The target is a DUF3024 domain-containing protein.

Target sequence: MAFNDLEFHAIKKEVEVFVESIRPPVHIRDGLDIVFTIDDQSIEIGEKRPVWRGEPGEFSVLASVKITYVRTGSEWKLYWMRASERWELYQTVDTLTEALEIVRADTHCCFFG

Starting binder sequence: MSKAEFKRMKFLANAAYWAYYDIQQAGYDLTEARAAMERVDEAEENGDPAEILRILEDLQNRYFA

Predicted starting complex, target first:
Amino acid sequence: MAFNDLEFHAIKKEVEVFVESIRPPVHIRDGLDIVFTIDDQSIEIGEKRPVWRGEPGEFSVLASVKITYVRTGSEWKLYWMRASERWELYQTVDTLTEALEIVRADTHCCFFG
Amino acid sequence: MSKAEFKRMKFLANAAYWAYYDIQQAGYDLTEARAAMERVDEAEENGDPAEILRILEDLQNRYFA
């Protein structure tokens, strides 16, 4: 079941605060930025950079992190992106906050390169 | 494996991933590139950044030379 409006607003706010805390400095962002989307019960956080050999203003986004809420278990599943474009489960946690802190720590260098 | 070694390996795998994405956006047949990315996954699991670098260089030479 998708997030309801209250859930969506709270989640979006928490993720916005998190993403802002890991974004590169403003002067770097034309070459590399961090962005997110929320779709259904999942949050995806990714790297945004200019299209290789593209026109100015053309950007690509490659997702690095997926965090999915599993309502039946009241739990969050944290995934990382394999080079083969497969999402691989990294860890299941109790809260969105905990998932985001694992991403911030990036102990095994799975999320950002 | 040390954190520095993890970082080097992830840097190379990520570079290969971006190369693959660029190949895909350019519209090439992806059969060989997709197989190469499976080998990147295996090399990463095996702790073999030299193999990841070889794969990345092969992709770059084949598609972007």
């Amino acid at each position: 079941m998708a997030f309801n409006d209250l859930e969506f607003h709270a989640i979006k706010k928490e993720v916005e605060v998190f993403v802002e805390s890991i974004r590169p400095p403003v002067h770097i962002r034309d070459g590399l930025d961090i962005v997110f989307t929320i779709d259904d019960q999942s949050i995806e956080i990714g790297e945004k950079r200019p299209v290789w050999r593209g026109e100015p203003g053309e950007f690509s986004v490659l997702a690095s992190v997926k965090i999915t809420y599993v309502r039946t278990g009241s739990e969050w599943k944290l995934y990382w992106m394999r080079a083969s474009e497969r999402w691989e489960l990294y860890q299941t946690v109790d809260t969105l906050t905990e998932a985001l802190e694992i991403v911030r720590a990036d102990t095994h260098c799975c999320f950002f390169g | 494996m040390s954190k520095a070694e993890f970082k080097r390996m992830k840097f190379l795998a990520n570079a290969a991933y971006w190369a693959y994405y660029d190949i895909q956006q350019a519209g090439y047949d992806l059969t060989e590139a997709r197989a190469a990315m499976e080998r990147v996954d295996e090399a990463e699991e095996n702790g073999d950044p030299a193999e990841i670098l070889r794969i990345l260089e092969d992709l770059q030479n084949r598609y972007f030379a």

All structures and changes in binding described here are computed predictions, with no measurement to confirm them.

## Variant 1: D22E

D22E, in the binder's first helix, ranks lower than the starting design. The aspartate forms a salt bridge with target R49 and rests against target W52. Glutamate keeps the charge and adds just one methylene, yet the binder can no longer be placed reliably. Reach may matter as well as charge here, though there are no trustworthy new contacts to check that against.

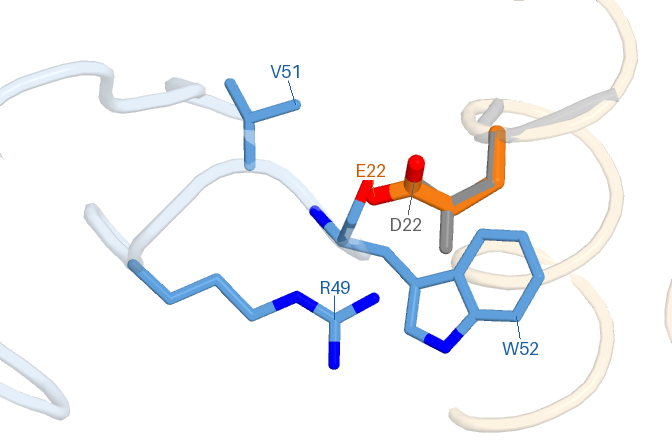
D22E laid onto the earlier pose, with the old side chain in gray, the new one in orange, and target R49, V51 and W52 in blue. Only one of the repeated predictions is pictured each time, with dashes for its possible hydrogen bonds; the description keeps to bonds found in a majority of the models.

## Variant 2: Y20R

Y20R, also in helix 1, is a predicted loss, so the start remains the running best. The tyrosine lies against target E85. One might expect arginine to pair with that acid, but the variant yields no dependable model of the complex. Perhaps the flat ring provides a surface that a flexible, charged chain cannot replace.

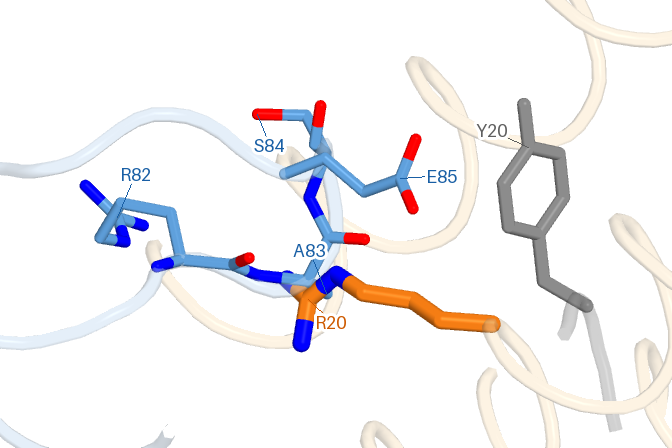
Y20R superimposed on the earlier pose, beside target R82, A83, S84 and E85.

## Variant 3: Y17R

One helical turn earlier, Y17R brings a large predicted gain and becomes the running best. The tyrosine contacts target L62, M81, A83 and E85. Arginine gives up E85, keeps the others, and adds a hydrogen bond to the backbone of target A63. The likely advantage is that its long stem still covers the nonpolar patch while its guanidinium satisfies a backbone group on the target strand.

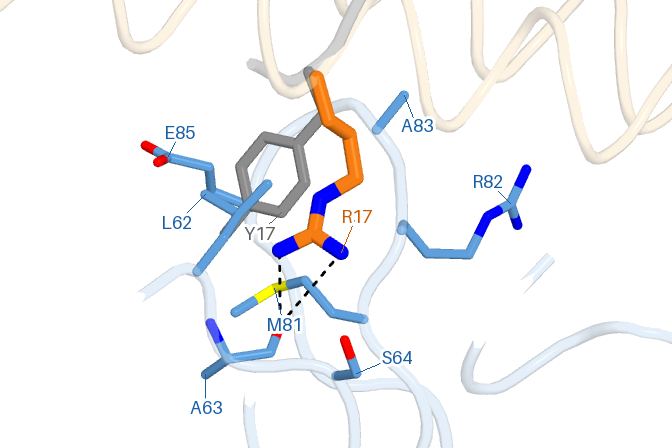
Y17R among target residues including L62, A63, M81, A83 and E85.

## Variant 4: E45Y

In helix 2, E45Y is predicted to be damaging and is dropped. The glutamate makes a salt bridge with target R82, although it also sits near the like charge of target E88. Tyrosine removes that repulsion but only grazes R82, and binder D41 loses its hydrogen bonds to target A83 and S84. The salt bridge and neighboring network appear to outweigh the cost of having two acids close together.

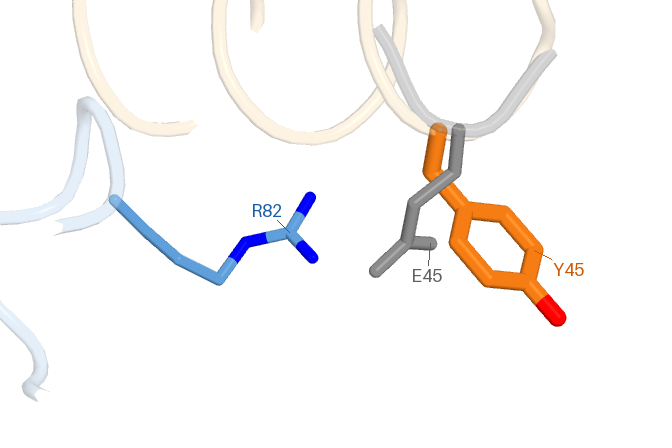
E45Y beside target R82.

## Variant 5: N14T

N14T, in helix 1, ranks about level with the running best and is not kept. Asparagine sits against target G113, whereas threonine only brushes G113 and target L62. The hydrogen bond from binder W18 to target E47 also disappears, which suggests that neither interaction contributes much.

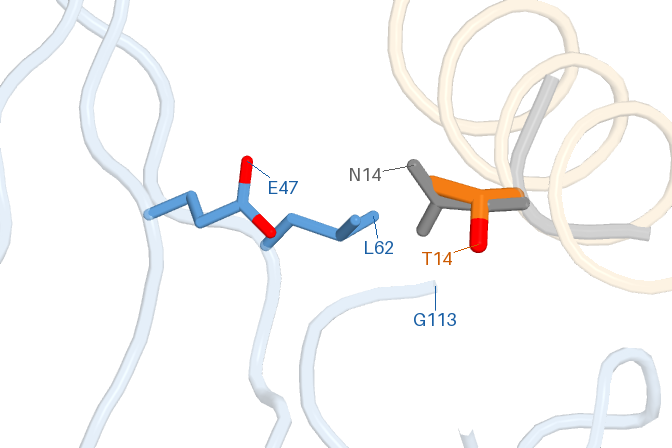
N14T with target E47, L62 and G113.

## Variant 6: F64L

F64L, at the end of helix 3, is computed to be favorable and joins Y17R in the running best. Both side chains lean on target W52, but with leucine the neighboring binder A65 gains a backbone hydrogen bond to target R53. The smaller hydrophobe may let the binder's C-terminus settle more comfortably against this target loop.

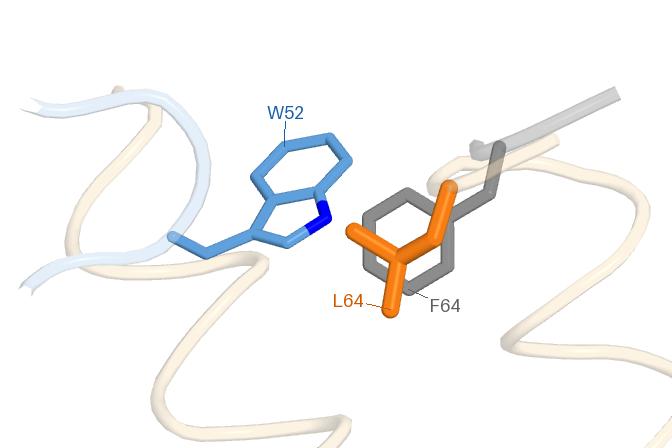
F64L against target W52.

## Variant 7: W18K

Back in helix 1, W18K ranks far below the running best. The tryptophan spreads over target E47, R49 and L62 and hydrogen-bonds to E47; with lysine, the binding arrangement becomes uncertain. Lysine could in principle pair with E47, but it lacks the broad face of the indole and would bring positive charge close to R49. Either could contribute to the loss.

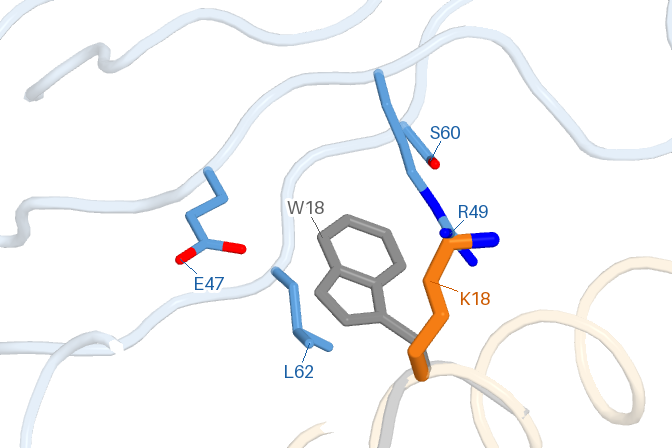
W18K overlaid on the earlier pose, with target E47, R49, S60 and L62.

## Variant 8: D22R

D22R is a large predicted loss and is set aside. It replaces the aspartate that pairs with target R49 and touches target W52, and no reliable complex emerges. Arginine is longer and would presumably repel R49. Together with the milder loss for glutamate, this suggests that the position prefers a side chain that is both short and acidic.

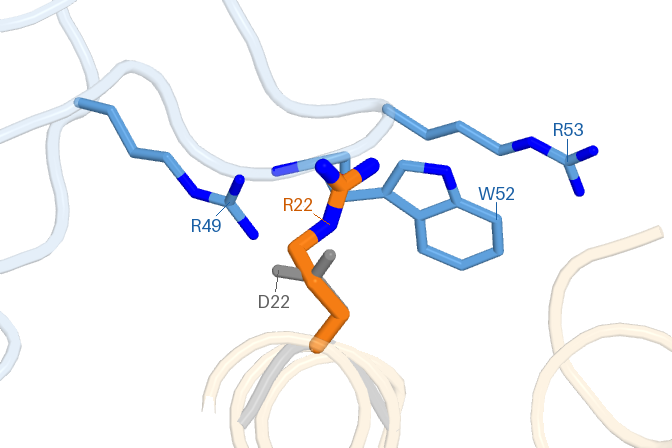
D22R placed on the earlier pose, near target R49, W52 and R53.

## Variant 9: Y63F

The helix 3 swap Y63F is predicted to be tolerated, with no real change in rank, so tyrosine stays. Either ring makes only glancing contact with target W52. The hydroxyl seems to have little to do at the interface.

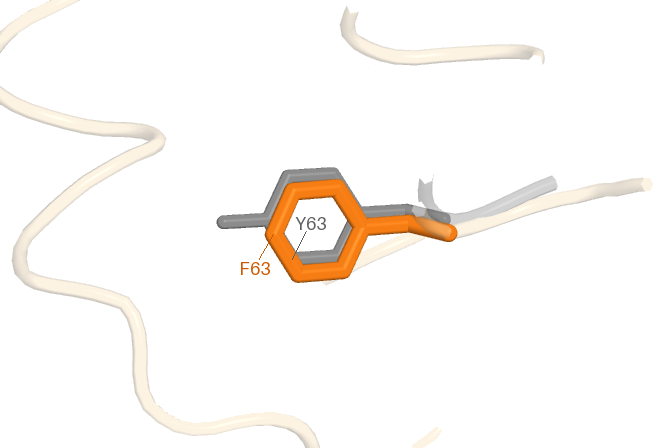
Y63F, with no target residue near enough to be drawn.

## Variant 10: K7F

Near the start of helix 1, K7F is inferior by the score and is not carried forward. Lysine touches target C109, and phenylalanine reaches target H108 as well. Binder F11 also gains contact with target F112 and G113, and binder N14 gains a hydrogen bond to target E47. Against that, binder F6 loses target H108 and binder Y20 loses target E85. The ring may shift how the whole helix sits, trading useful contacts for less useful ones.

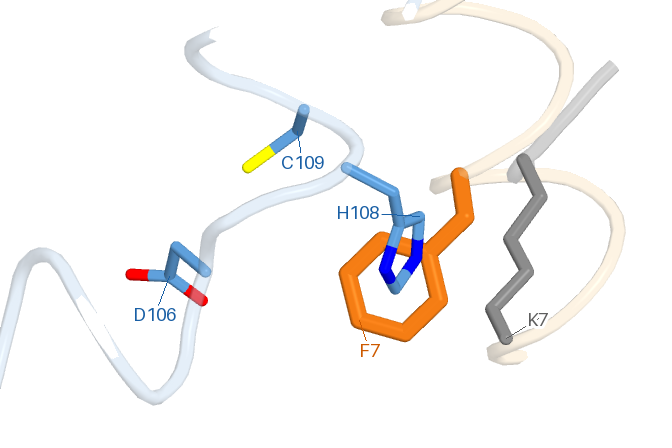
K7F near target D106, H108 and C109.

## Variant 11: R17N

R17N is computed to be strongly unfavorable, so the arginine remains. Asparagine scarcely reaches target L62, M81 and A83, and the hydrogen bond to the target A63 backbone is gone. Binder K10, F11 and W18 pick up contacts with target W80, G113 and S60, respectively, while binder F6 and Y20 again lose their partners. Position 17 appears to need both length and a suitably placed donor: tyrosine supplies the packing, arginine adds the backbone bond, and asparagine manages neither.

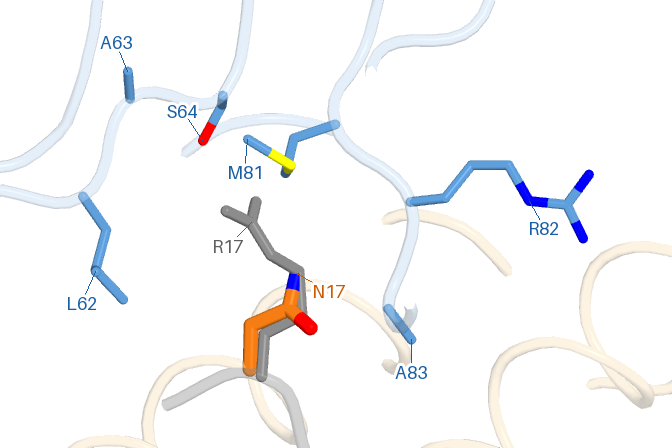
R17N with target residues including L62, A63, M81 and A83.

## Variant 12: A65L

At the binder's C-terminus, A65L is predicted to be neutral, and alanine is retained. The backbone hydrogen bond to target R53 gives way to a marginal touch, and binder N14 loses contact with target G113. Since the bond can go at no evident cost, it may not be the main reason for the predicted gain from F64L.

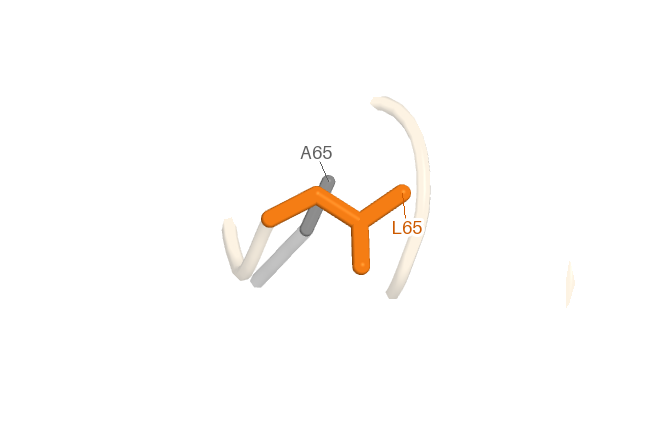
A65L, with no target residue close enough to show.

## Variant 13: V40F

V40F, in helix 2, is predicted to be very damaging and is discarded. Valine and phenylalanine both contact target A83, so the local partner does not explain the result. Farther away, binder F6, Y20 and A65 lose their interactions with target H108, E85 and R53, while binder F11, N14 and W18 gain ones with target G113, E47 and S60. Such scattered changes suggest that the ring is too bulky for this spot and tilts the binder.

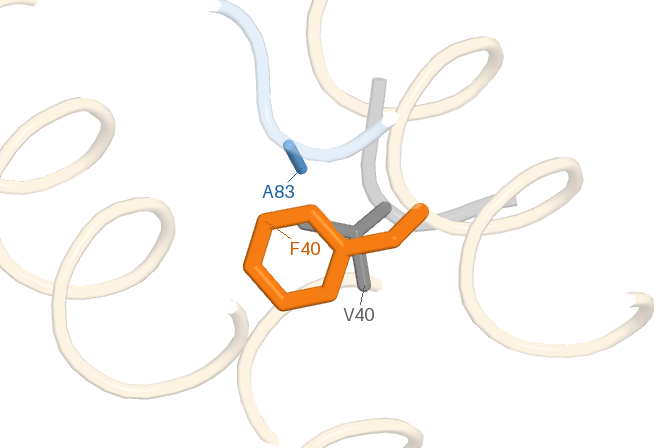
V40F facing target A83.

## Variant 14: W18Y

W18Y ranks about the same as the running best, which keeps its tryptophan. Tyrosine preserves the hydrogen bond to target E47 and the packing against target R49 and L62. Binder Q25 gains contact with target V51, while binder N14 and Y21 lose target G113 and S60. Set beside the lysine result, this points to an aromatic face as the important feature at position 18.

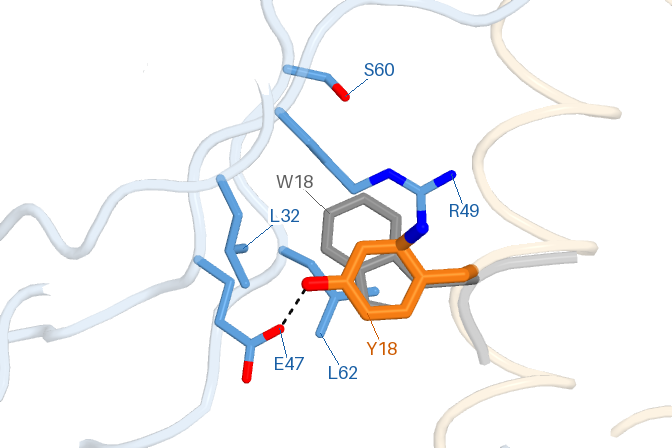
W18Y with target L32, E47, R49, S60 and L62.

## Variant 15: Y21L

Y21L, in helix 1, is far superior by the score and enters the running best alongside Y17R and F64L. Leucine touches the same target residues as tyrosine, S60 and L62. Binder Q25 now reaches S60 too, and binder W18 loses its hydrogen bond to target E47. These modest changes do not fully explain so large a predicted gain, but a compact aliphatic side chain may fit the target strand more closely.

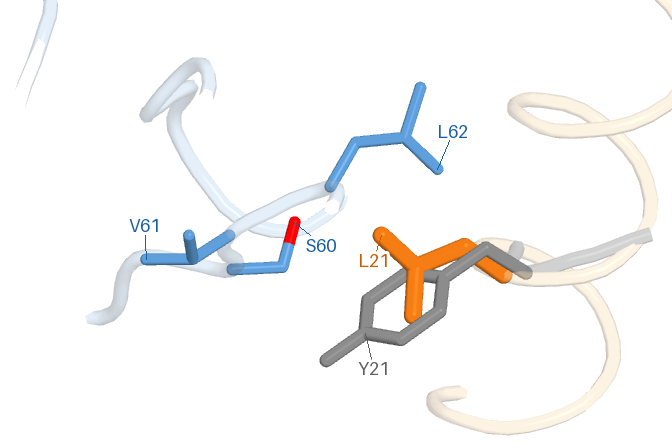
Y21L against target S60, V61 and L62.

## Variant 16: N14M

N14M gives neither a predicted gain nor a loss, and asparagine stays. Methionine keeps the contact with target G113 and extends to target F112. With asparagine, threonine and methionine each ranking about level, this position seems fairly indifferent to how much contact it makes.

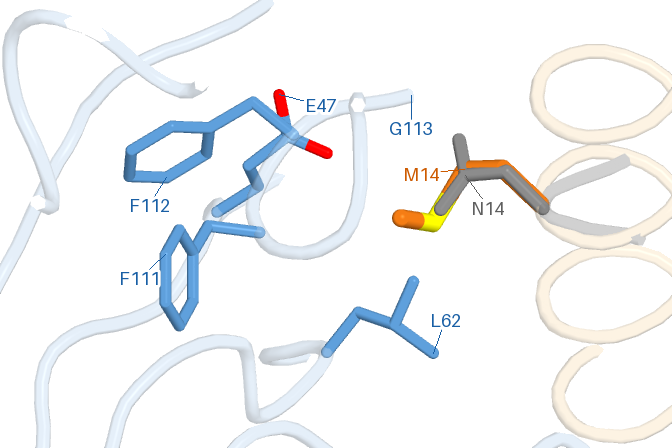
N14M near target E47, L62, F111, F112 and G113.

## Variant 17: F6T

Early in helix 1, F6T ranks lower than the running best. The phenylalanine rests on target H108, which the much shorter threonine hardly reaches. Binder E45 is no longer close to the like charge of target E88, but any relief is insufficient. The contact between the rings probably helps hold this end of the helix in place.

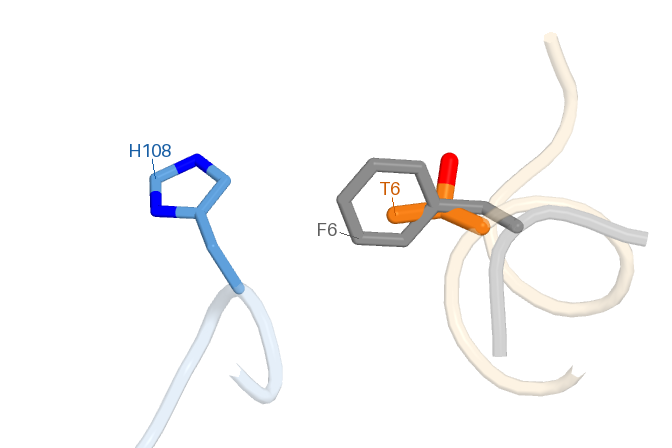
F6T beside target H108.

## Variant 18: K7E

K7E is predicted to be tolerated but offers no advantage, so lysine is kept. Glutamate reverses the charge and retains only a faint contact with target C109. Neither the positive charge nor that contact seems essential, which makes bulk a more plausible cause of the K7F loss than removal of the lysine.

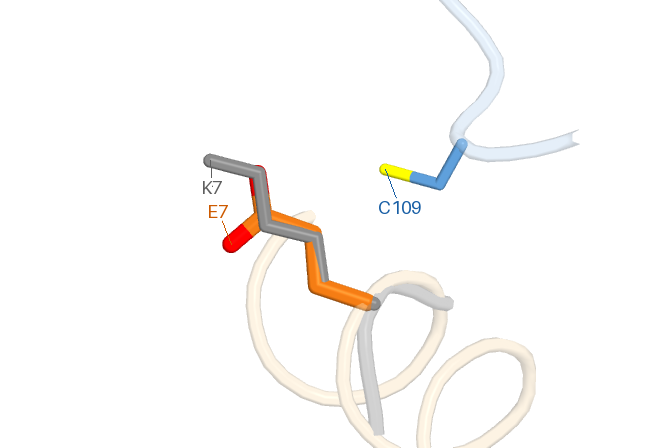
K7E beside target C109.

## The resulting design

The best design overall is Y17R+Y21L+F64L. It ranks far higher than the start, and its interface is predicted with confidence.

Final binder sequence: MSKAEFKRMKFLANAARWAYLDIQQAGYDLTEARAAMERVDEAEENGDPAEILRILEDLQNRYLA

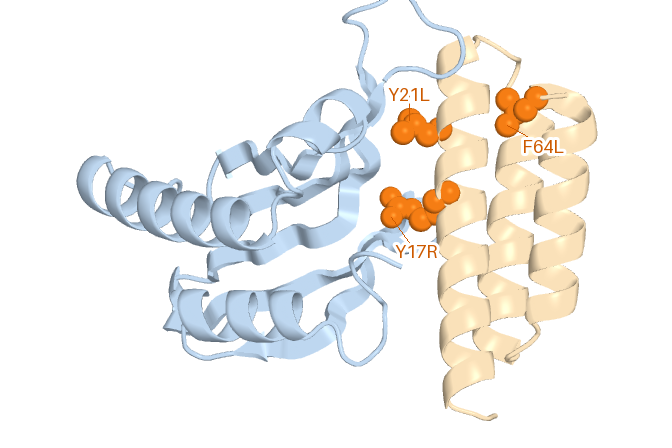
The whole final complex, with the target in pale blue, the binder in pale orange, and the side chains changed by Y17R+Y21L+F64L as orange spheres.

## What this target wants from a binder

The predictions favor a first helix fitted closely to the target strands around L62. Binder position 17 does best with arginine, which covers target L62, M81 and A83 and reaches the A63 backbone. Binder position 18 calls for an aromatic ring, either tryptophan or tyrosine, and position 21 strongly prefers leucine to tyrosine. The rings of binder F6 and Y20, against target H108 and E85, are worth keeping. So is binder D22 beside target W52, although its salt bridge to target R49 is absent from the final model.

On helix 2, the models favor a small hydrophobe at binder position 40, opposite target A83, and an acid at 45 to pair with target R82. Binder D41 bridges target R82 and R86 and hydrogen-bonds to the loop between them, and binder E38 also pairs with R86, though no swap tests either residue. On helix 3, leucine at binder position 64 suits target W52 better than phenylalanine does.

The predictions argue against bulky rings at binder positions 7 and 40, tyrosine at 45, short polar side chains at 6 and 17, basic replacements for the rings at 18 and 20, and longer side chains at 22. Binder positions 14, 63 and 65 accept the swaps tried, but none of those brings a predicted gain.